# A Nanobody on the His138–His149 Face of Shikimate Kinase

## The starting design and how it sat

The target was shikimate kinase from a Porticoccaceae bacterium, an enzyme of the pathway that leads to aromatic amino acids. Both the structures and the outcomes described here were computed, not measured in any experiment.

Target sequence: MDEDLDNIEAKKDSIVLIGMPGAGKTTIAPLLAEKLGWSLIDTDDNIETAACKSCQEIVDQYGYLYFRNLEEKELISINLENHVIATGGSAVYSIAGMSHLKSRSMVIFMQISFEDLLHRKLDMKNRGIASKTGQTFHETYLERQPLYHKYADCTVDCSGKSRDQVLNEILDLIES

The binder was a nanobody of 112 residues, numbered sequentially along the chain shown rather than by an antibody scheme.

Starting design: EVQLVESGGGLVQAGGSLRLSCVASGITIKGRLMAWYRQPPGNERDWVATIQGSTSAYADSVKGRFTVSRDNAKNTLYLQMNSLEPEDTATYYCWDRPKNIWGQGTLVTVSS

Predicted complex (target, then binder):
Amino acid sequence: MDEDLDNIEAKKDSIVLIGMPGAGKTTIAPLLAEKLGWSLIDTDDNIETAACKSCQEIVDQYGYLYFRNLEEKELISINLENHVIATGGSAVYSIAGMSHLKSRSMVIFMQISFEDLLHRKLDMKNRGIASKTGQTFHETYLERQPLYHKYADCTVDCSGKSRDQVLNEILDLIES
Amino acid sequence: EVQLVESGGGLVQAGGSLRLSCVASGITIKGRLMAWYRQPPGNERDWVATIQGSTSAYADSVKGRFTVSRDNAKNTLYLQMNSLEPEDTATYYCWDRPKNIWGQGTLVTVSS
Repeated sequence: MDEDLDNIEAKKDSIVLIGMPGAGKTTIAPLLAEKLGWSLIDTDDNIETAACKSCQEIVDQYGYLYFRNLEEKELISINLENHVIATGGSAVYSIAGMSHLKSRSMVIFMQISFEDLLHRKLDMKNRGIASKTGQTFHETYLERQPLYHKYADCTVDCSGKSRDQVLNEILDLIES
Repeated sequence: EVQLVESGGGLVQAGGSLRLSCVASGITIKGRLMAWYRQPPGNERDWVATIQGSTSAYADSVKGRFTVSRDNAKNTLYLQMNSLEPEDTATYYCWDRPKNIWGQGTLVTVSS
């Protein structure tokens, strides 16, 4: 179905997934990269590798602003040529990072309802949520939604959908 | 048909207060993620505040001065704005995320 994926004809060299932790970015990104024949970057994995610590350990030990500084450095450094990029949930706090990503990427917001996100939260890996001290998860969720909407070129509502449904919707957005 | 209608804007001196209203029709606002945005003259729309259920979040520039709330019986979203500054001058918009619908806006002018 992707016979027209001529890199010369496409004006976007990369795809970036943004959204809350638990929205499905780390599940969808590898599948999308495989379908496109592109490389995969998971920015949280890169941060963890560079720090030799999990994202949760970084946030617990050094705080959320320290984590966001590491995240910004990672975002700015990404090679945007033919990559699918799964970002961390707090990537959208970095103006410079998001500006770099948007320069050559289609930014897709994987939107999810708070209710569905809570249901999935019990199964999330120890990646932590880099939220302000004393801020509840719901407050963090509400704070981030306008940032995701600000940077998104397209939005896919993932609420109540299977992995395959979400993947097919993203592929349809890319092919149109 | 879903409509959002803002009102309550006007001219106010710095340090003053205003309460904006957003009356919704065609939807029931209870439990919905809804927000206030503002567009300063000649600038992009900026996020002001978001509410869902009993939880709200605010832009740093308005935190402590503005309060978002709703009256489910009147199907109305409110923005209480206190300690207004000239930088708060903007057209204020109500937004409903589930339908991605905006109101027409209400102008707030804060004079020195």

The modelled site was mostly helical, running from the target's His138 to His149, with Gln111 and Asp157 contributed by strands. At its centre lay the target's Leu142, an oily side chain touched by the binder's Leu33 in CDR1 and by Thr50, Gln52, Thr55 and Ala57 in CDR2. Gln52 and Thr55 also hydrogen-bonded to the target's His138. Framework Trp47 rested on the target's Glu143 and Pro146.

CDR3 covered the other end. Trp95 stacked against the target's His149, while Arg97 packed on Gln111, Gln145 and His149 and hydrogen-bonded to Tyr141 and Gln145. At the margin, the target's Lys132 formed a salt bridge with the binder's Asp60 but also sat near its Lys63, a like charge.

## CDR2 and CDR3 across the helix

The first mutant carried Gln52→Tyr + Ser56→Trp + Arg97→His. Gln52 supplied a hydrogen bond to the target's His138, Ser56 only grazed Glu139 and Leu142, and Arg97 was the polar centre of CDR3. Together the substitutions were predicted to be highly damaging, and the starting design stayed the best so far. The model gave no dependable placement for the new side chains. Two large aromatic rings may have been hard to fit, but the three effects cannot be separated.

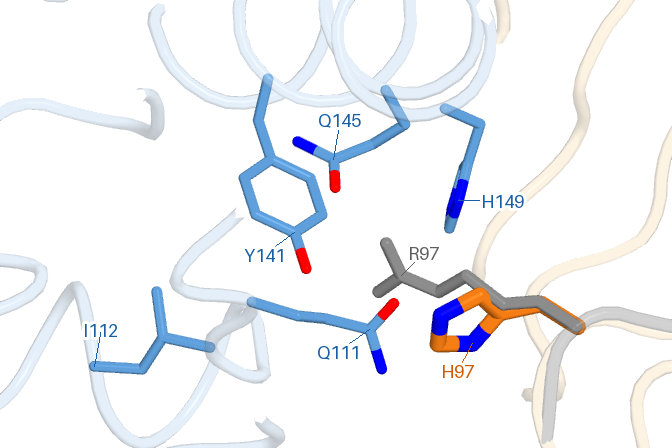
Arg97→His, with the old side chain in gray, the new one in orange and the target's Gln111, Ile112, Tyr141, Gln145 and His149 in blue; the mutant is laid onto the earlier design's pose. Dashes in these pictures mark polar contacts in a single prediction; the discussion ignores those that don't recur across predictions.

The next mutant combined Gln52→Glu + Arg97→Phe + Lys99→Leu. Lys99 had no lasting contact with the target, unlike the other two. Predicted affinity fell sharply, and the starting design was kept. Glu52 held its hydrogen bond to the target's His138, and binder Asn100 gained contact with His149. Phe97 packed on the target's Phe109, Gln111 and Gln145 but made no hydrogen bonds. A likely reason is that an oily ring could not replace arginine's polar contacts.

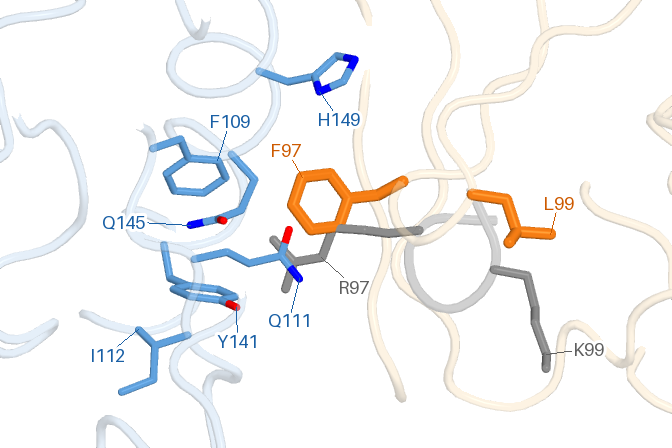
Arg97→Phe and Lys99→Leu near the target's Phe109, Gln111, Ile112, Tyr141, Gln145 and His149.

Thr50→Phe was then tried alone. Thr50 was a small CDR2 residue resting on the target's Leu142. The mutant ranked far worse, so the starting design remained in place. No reliable pose emerged for Phe50; its extra bulk may not have been accommodated in that setting.

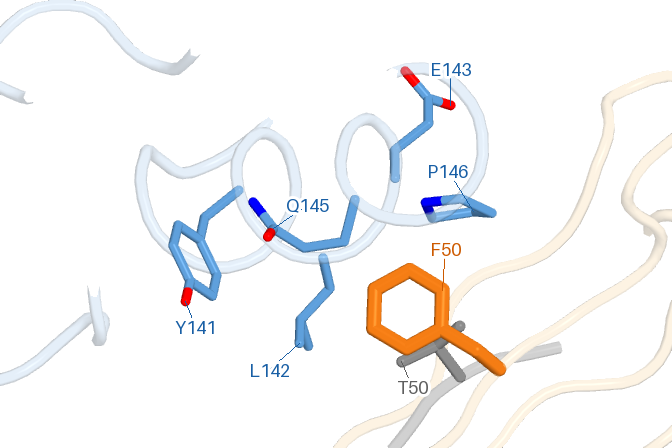
Thr50→Phe near the target's Tyr141, Leu142, Glu143, Gln145 and Pro146.

Another mutant joined Leu33→Lys + Ser56→Thr + Ala57→Leu. Leu33 and Ala57 both packed on the target's Leu142, with Ala57 also against Glu143, while Ser56 made only glancing contact. The set scored far below the best design so far and was dropped. None of the three was confidently placed. Putting a charged lysine where leucine had met leucine is a plausible cause, though the other substitutions may have contributed.

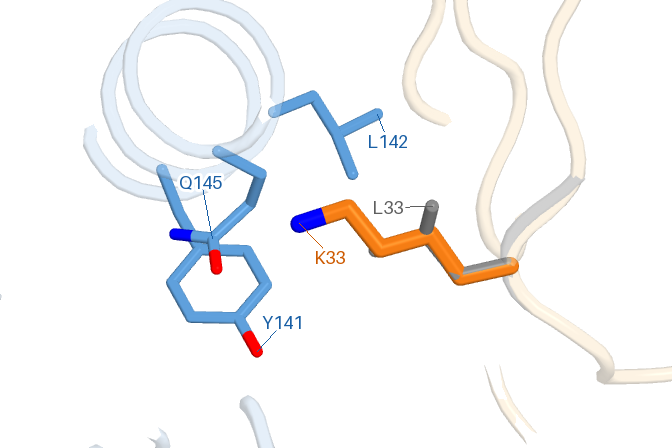
Leu33→Lys near the target's Tyr141, Leu142 and Gln145, with the mutant laid onto the earlier design's pose.

## The His138 end and the Leu142 surface

Thr55→Val was a single substitution at the CDR2 tip. Thr55 packed on the target's His138, Glu139 and Leu142 and hydrogen-bonded to His138. Predicted affinity decreased, and the starting design was retained. Val55 kept all three packing contacts but lost the hydrogen bond, which probably accounts for the drop.

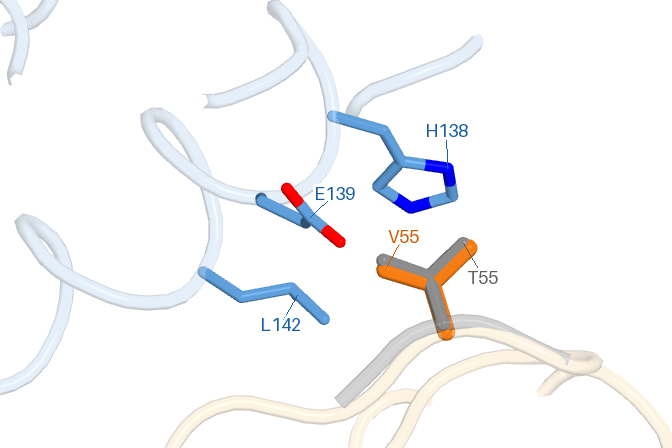
Thr55→Val near the target's His138, Glu139 and Leu142.

Gln52→Asn + Trp95→Asn came next, affecting the hydrogen bond to the target's His138 and the aromatic contact with His149. The pair was predicted to be strongly damaging and was not carried forward. Neither asparagine had a trustworthy position. Replacing tryptophan's broad ring with a small polar group probably cost packing, though the shorter residue at 52 may also have mattered.

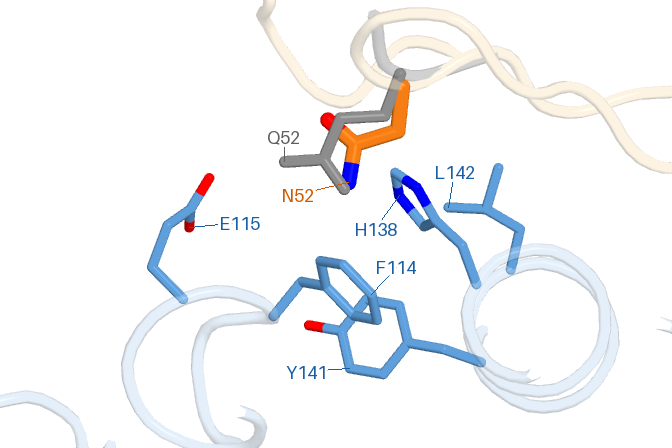
Gln52→Asn near the target's Phe114, Glu115, His138, Tyr141 and Leu142, with the mutant laid onto the earlier design's pose.

The following mutant paired Ala57→Ile + Trp95→Tyr. Ala57 lay on the target's Leu142 and Glu143, and Trp95 on His149. It ranked far worse, leaving the starting design as the best so far. The model settled on no clear arrangement for either residue, so the contacts do not show which one was responsible.

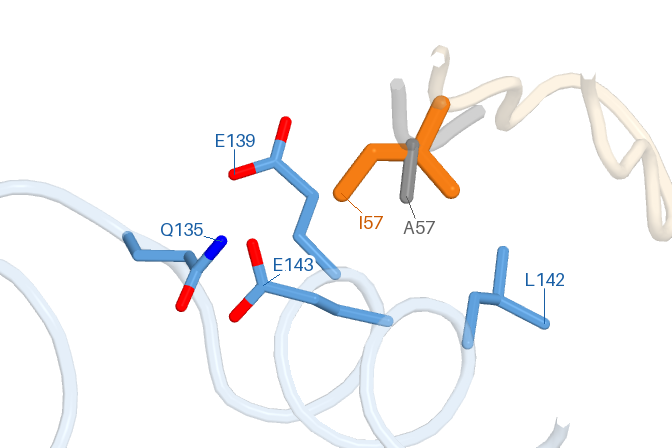
Ala57→Ile near the target's Gln135, Glu139, Leu142 and Glu143.

## Arg97 in CDR3 and the outer edge of CDR2

Arg97→Lys tested the CDR3 arginine by itself, keeping its positive charge. The original side chain packed on the target's Gln111, Gln145 and His149 and hydrogen-bonded to Tyr141 and Gln145. Predicted affinity fell steeply, and the arginine was kept. Lys97 could not be placed with confidence. Charge alone was evidently not enough here; lysine has fewer hydrogen-bonding groups than arginine, which may be why.

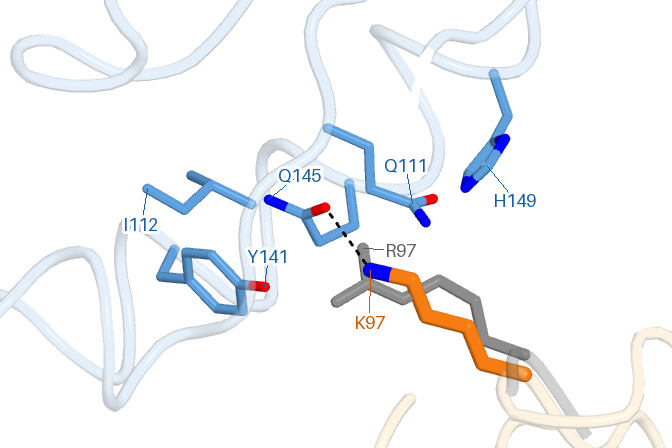
Arg97→Lys near the target's Gln111, Ile112, Tyr141, Gln145 and His149.

Ala57→Val, also a single substitution, enlarged a small side chain touching the target's Leu142 and Glu143. It was predicted to be advantageous and became the best design so far. Val57 packed on the target's Glu139 and Leu142, while the salt bridge between the binder's Asp60 and the target's Lys132 disappeared. Valine's larger oily surface probably suited Leu142 better, and the salt bridge was apparently dispensable.

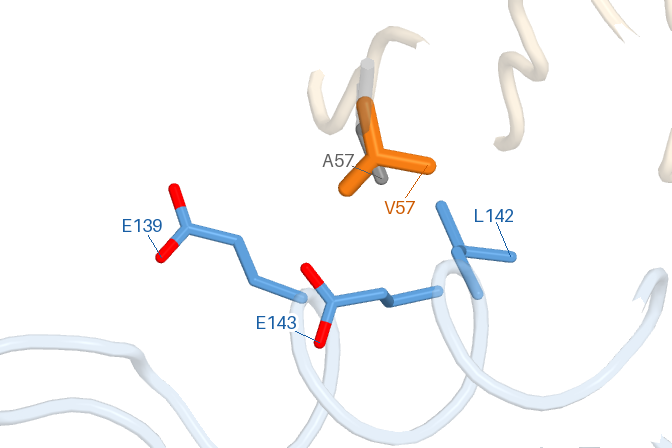
Ala57→Val near the target's Glu139, Leu142 and Glu143.

On that new background, Ser56→Lys + Val57→Ser were introduced together. Ser56 brushed the target's Leu142, and Val57 packed on Leu142 and Glu139. The mutant scored far below its parent, which stayed in place. No firm pose was available for either new residue. Exchanging valine for a small polar serine would be expected to weaken oily packing, but the effect of Lys56 cannot be ruled out.

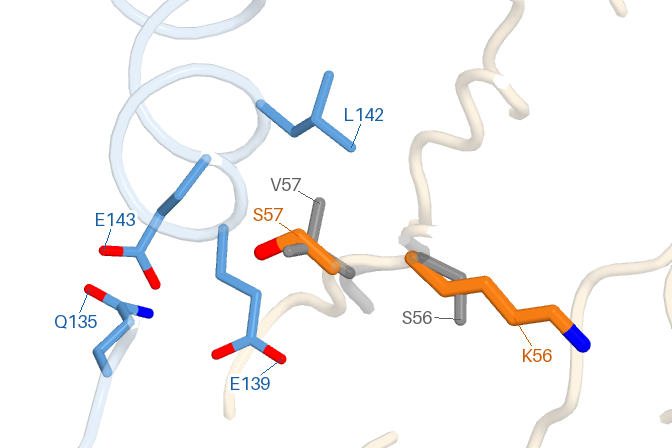
Val57→Ser and Ser56→Lys near the target's Gln135, Glu139, Leu142 and Glu143.

## CDR1, the CDR2 core and the CDR3 contact

Gly31→His + Gln52→His + Arg97→Tyr spread changes over all three loops. Gly31 lightly touched the target's Glu115, Gln52 bonded to His138, and Arg97 now packed on Gln111 while hydrogen-bonding to Tyr141 and Gln145. Predicted affinity dropped sharply, and the Val57 design was retained. His52 kept the bond to the target's His138 and added Phe114; Tyr97 packed on Gln111, Gln145 and His149 but kept only the hydrogen bond to Gln145. These contacts do not explain so large a loss.

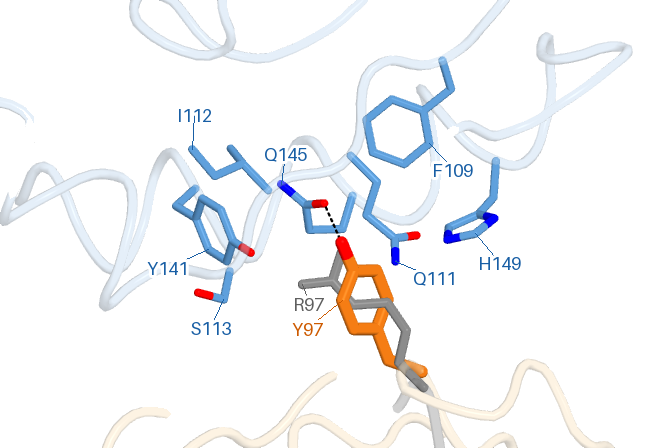
Arg97→Tyr near the target's Phe109, Gln111, Ile112, Ser113, Tyr141, Gln145 and His149.

Ile51→Pro altered a CDR2 residue that had only marginal contact with the target's Leu142. It was predicted to be very damaging, and Ile51 was kept. The interface was not confidently modelled. Proline restricts the backbone, so a disturbed loop is a more likely cause than the loss of one faint contact.

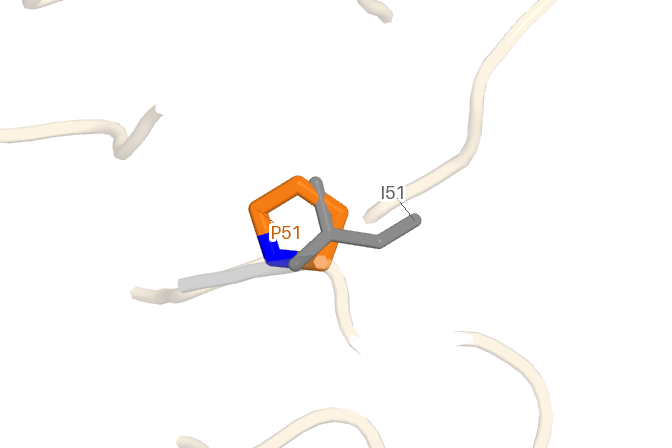
Ile51→Pro, with the mutant laid onto the earlier design's pose and no target residue close enough to be drawn.

## Position 50 beside position 97

Thr50→Phe + Arg97→Gln changed both loops at once. Thr50 touched the target's Leu142, and Arg97 had the contacts just described. The mutant ranked better and became the best design so far. Phe50 now packed on the target's Leu142, Gln145, Pro146 and His149, Gln97 formed a hydrogen bond to Gln111, and Val57 moved its packing from Glu139 to Glu143. The broad contact of the phenylalanine ring probably helped. Since Phe50 had failed alone on the starting background, Gln97, Val57 or both may have mattered to its success.

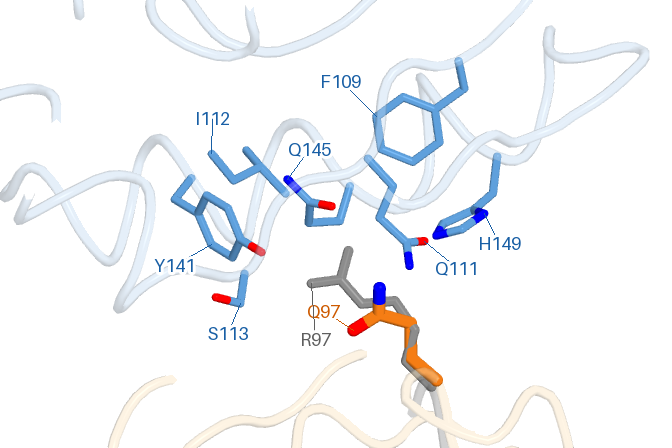
Arg97→Gln near the target's Phe109, Gln111, Ile112, Ser113, Tyr141, Gln145 and His149.

Ser56→Asp then placed a negative charge on the edge of CDR2, where serine barely met the target's Leu142. The substitution was predicted to be tolerated, ranking about level, and the parent was kept. Asp56 made the same faint contact, consistent with a residue at the margin.

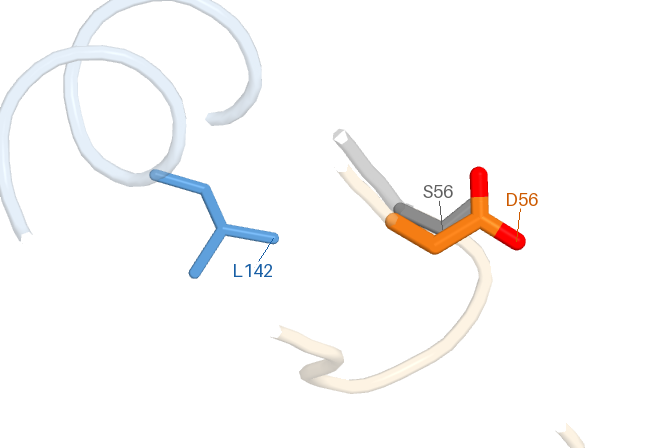
Ser56→Asp near the target's Leu142.

Phe50→Thr + Ser56→Ala + Gln97→Phe formed the next mutant. Phe50 had the widest packing in CDR2, Ser56 little contact, and Gln97 a hydrogen bond to the target's Gln111. Predicted affinity fell, and the parent was retained. Thr50 reached only the target's Leu142, while Phe97 packed on Phe109, Gln111 and Gln145. Gains by Leu33, Val57 and Asn100 did not make up the difference. The smaller residue at 50 is a probable contributor, but not an isolated one.

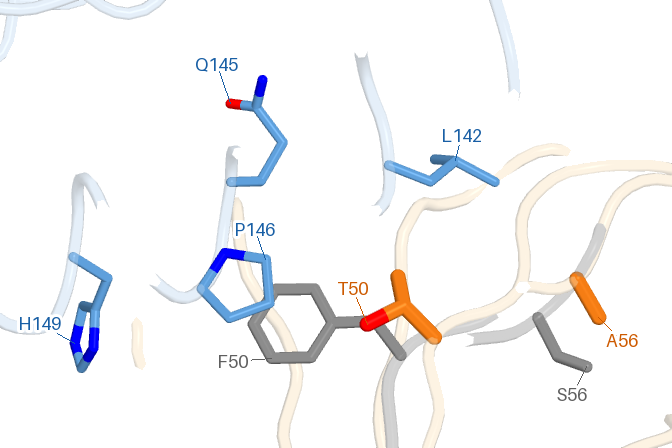
Phe50→Thr and Ser56→Ala near the target's Leu142, Gln145, Pro146 and His149.

Leu33→Lys + Gln97→Val touched CDR1 and CDR3. Leu33 packed on the target's Leu142, and Gln97 bonded to Gln111. The pair ranked far worse, and neither substitution was kept. The model could not fix either side chain. A charge at 33 and the loss of a polar group at 97 are both reasonable suspects.

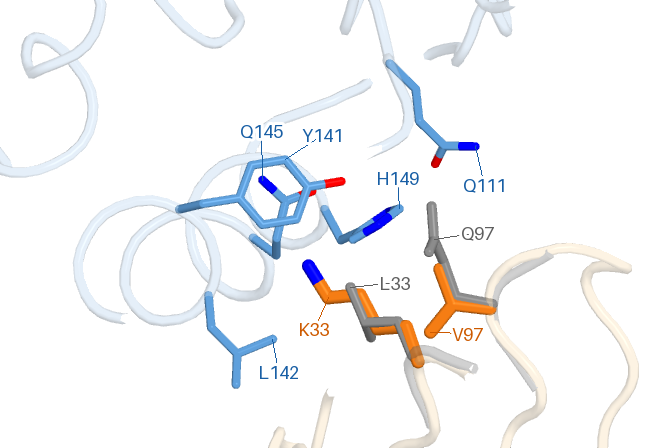
Leu33→Lys and Gln97→Val near the target's Gln111, Tyr141, Leu142, Gln145 and His149, with the mutant laid onto the earlier design's pose.

## The loop tips and the Phe50 contact

Gly31→Ser + Thr55→Val + Pro98→Gly were combined next. Neither Gly31 nor Pro98 had a lasting target contact, while Thr55 hydrogen-bonded to the target's His138 and packed on Glu139 and Leu142. Predicted affinity rose, making this the best design so far. Val55 packed on the target's His138, Glu139 and Leu142, Gly98 just reached Asp157, and Gln97 exchanged its hydrogen bond to Gln111 for one to His149. Glycine's flexibility may have eased that shift, but the contacts do not settle which substitution helped.

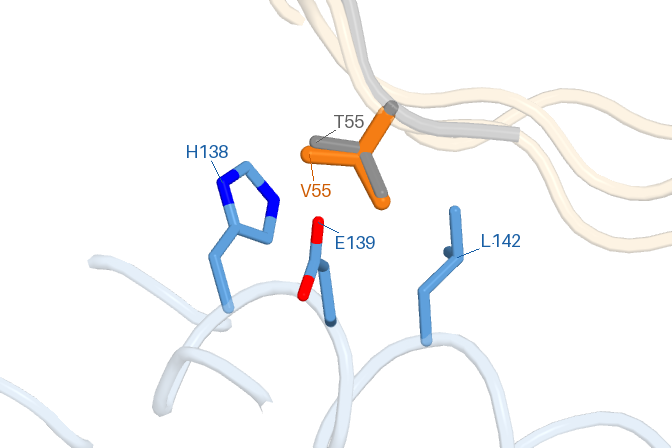
Thr55→Val near the target's His138, Glu139 and Leu142.

Phe50→Thr was then examined alone on this background, where Phe50 packed on the target's Leu142, Gln145, Pro146 and His149. The mutant scored far below its parent, and Phe50 was kept. Thr50 touched only Leu142, and the hydrogen bond from Gln97 to the target's His149 was lost. The small side chain probably left much of that surface uncovered.

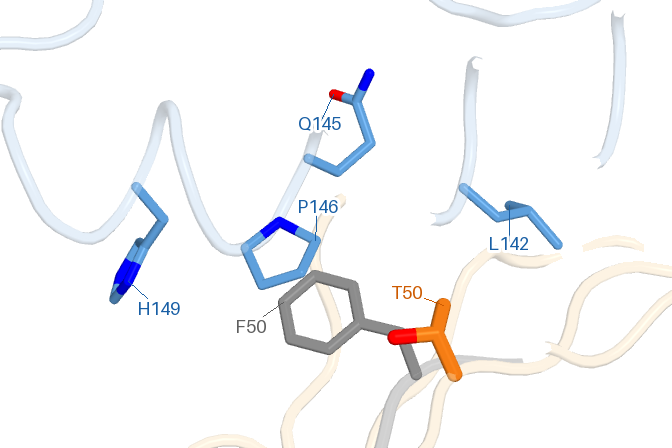
Phe50→Thr near the target's Leu142, Gln145, Pro146 and His149.

## The best design overall

The best design was the one carrying Gly31→Ser + Thr50→Phe + Thr55→Val + Ala57→Val + Arg97→Gln + Pro98→Gly relative to the start. It ranked far better than the starting design, with a confidently predicted interface.

Final design: EVQLVESGGGLVQAGGSLRLSCVASGITIKSRLMAWYRQPPGNERDWVAFIQGSVSVYADSVKGRFTVSRDNAKNTLYLQMNSLEPEDTATYYCWDQGKNIWGQGTLVTVSS

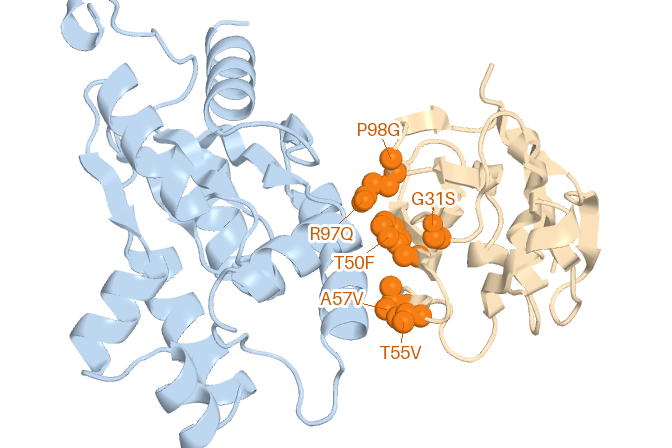
The whole final complex, with the target in pale blue, the binder in pale orange and the side chains that differ from the start as orange spheres.

## What this target wants from a binder

The predictions favor an oily CDR2 surface over the target's Leu142, extending to Pro146 and His149. Position 50 is the clearest case: phenylalanine suits the later background, where threonine alone cost a great deal, yet it failed in the starting one. At 57, valine is supported by a single substitution; isoleucine, leucine and serine did badly, but only in company. Leucine at 33 is worth keeping, since lysine appeared in two poor combinations.

Polar contact matters at the edges. Glutamine at 52 bonds to the target's His138, and no mutant that replaced it did well, though none tested it alone. At 97 the answer depends on context: arginine could not be exchanged for lysine at the start, while glutamine worked alongside Phe50. Position 55 is similar, with valine worse alone but acceptable within a later, better combination.

Tryptophan at 95 should stay on the target's His149 until a single substitution says otherwise. Position 56 has room for aspartate but offers little to gain. The main things to avoid are proline at 51, lysine at 33 and a small residue at 50 once the surrounding loops have adapted to phenylalanine.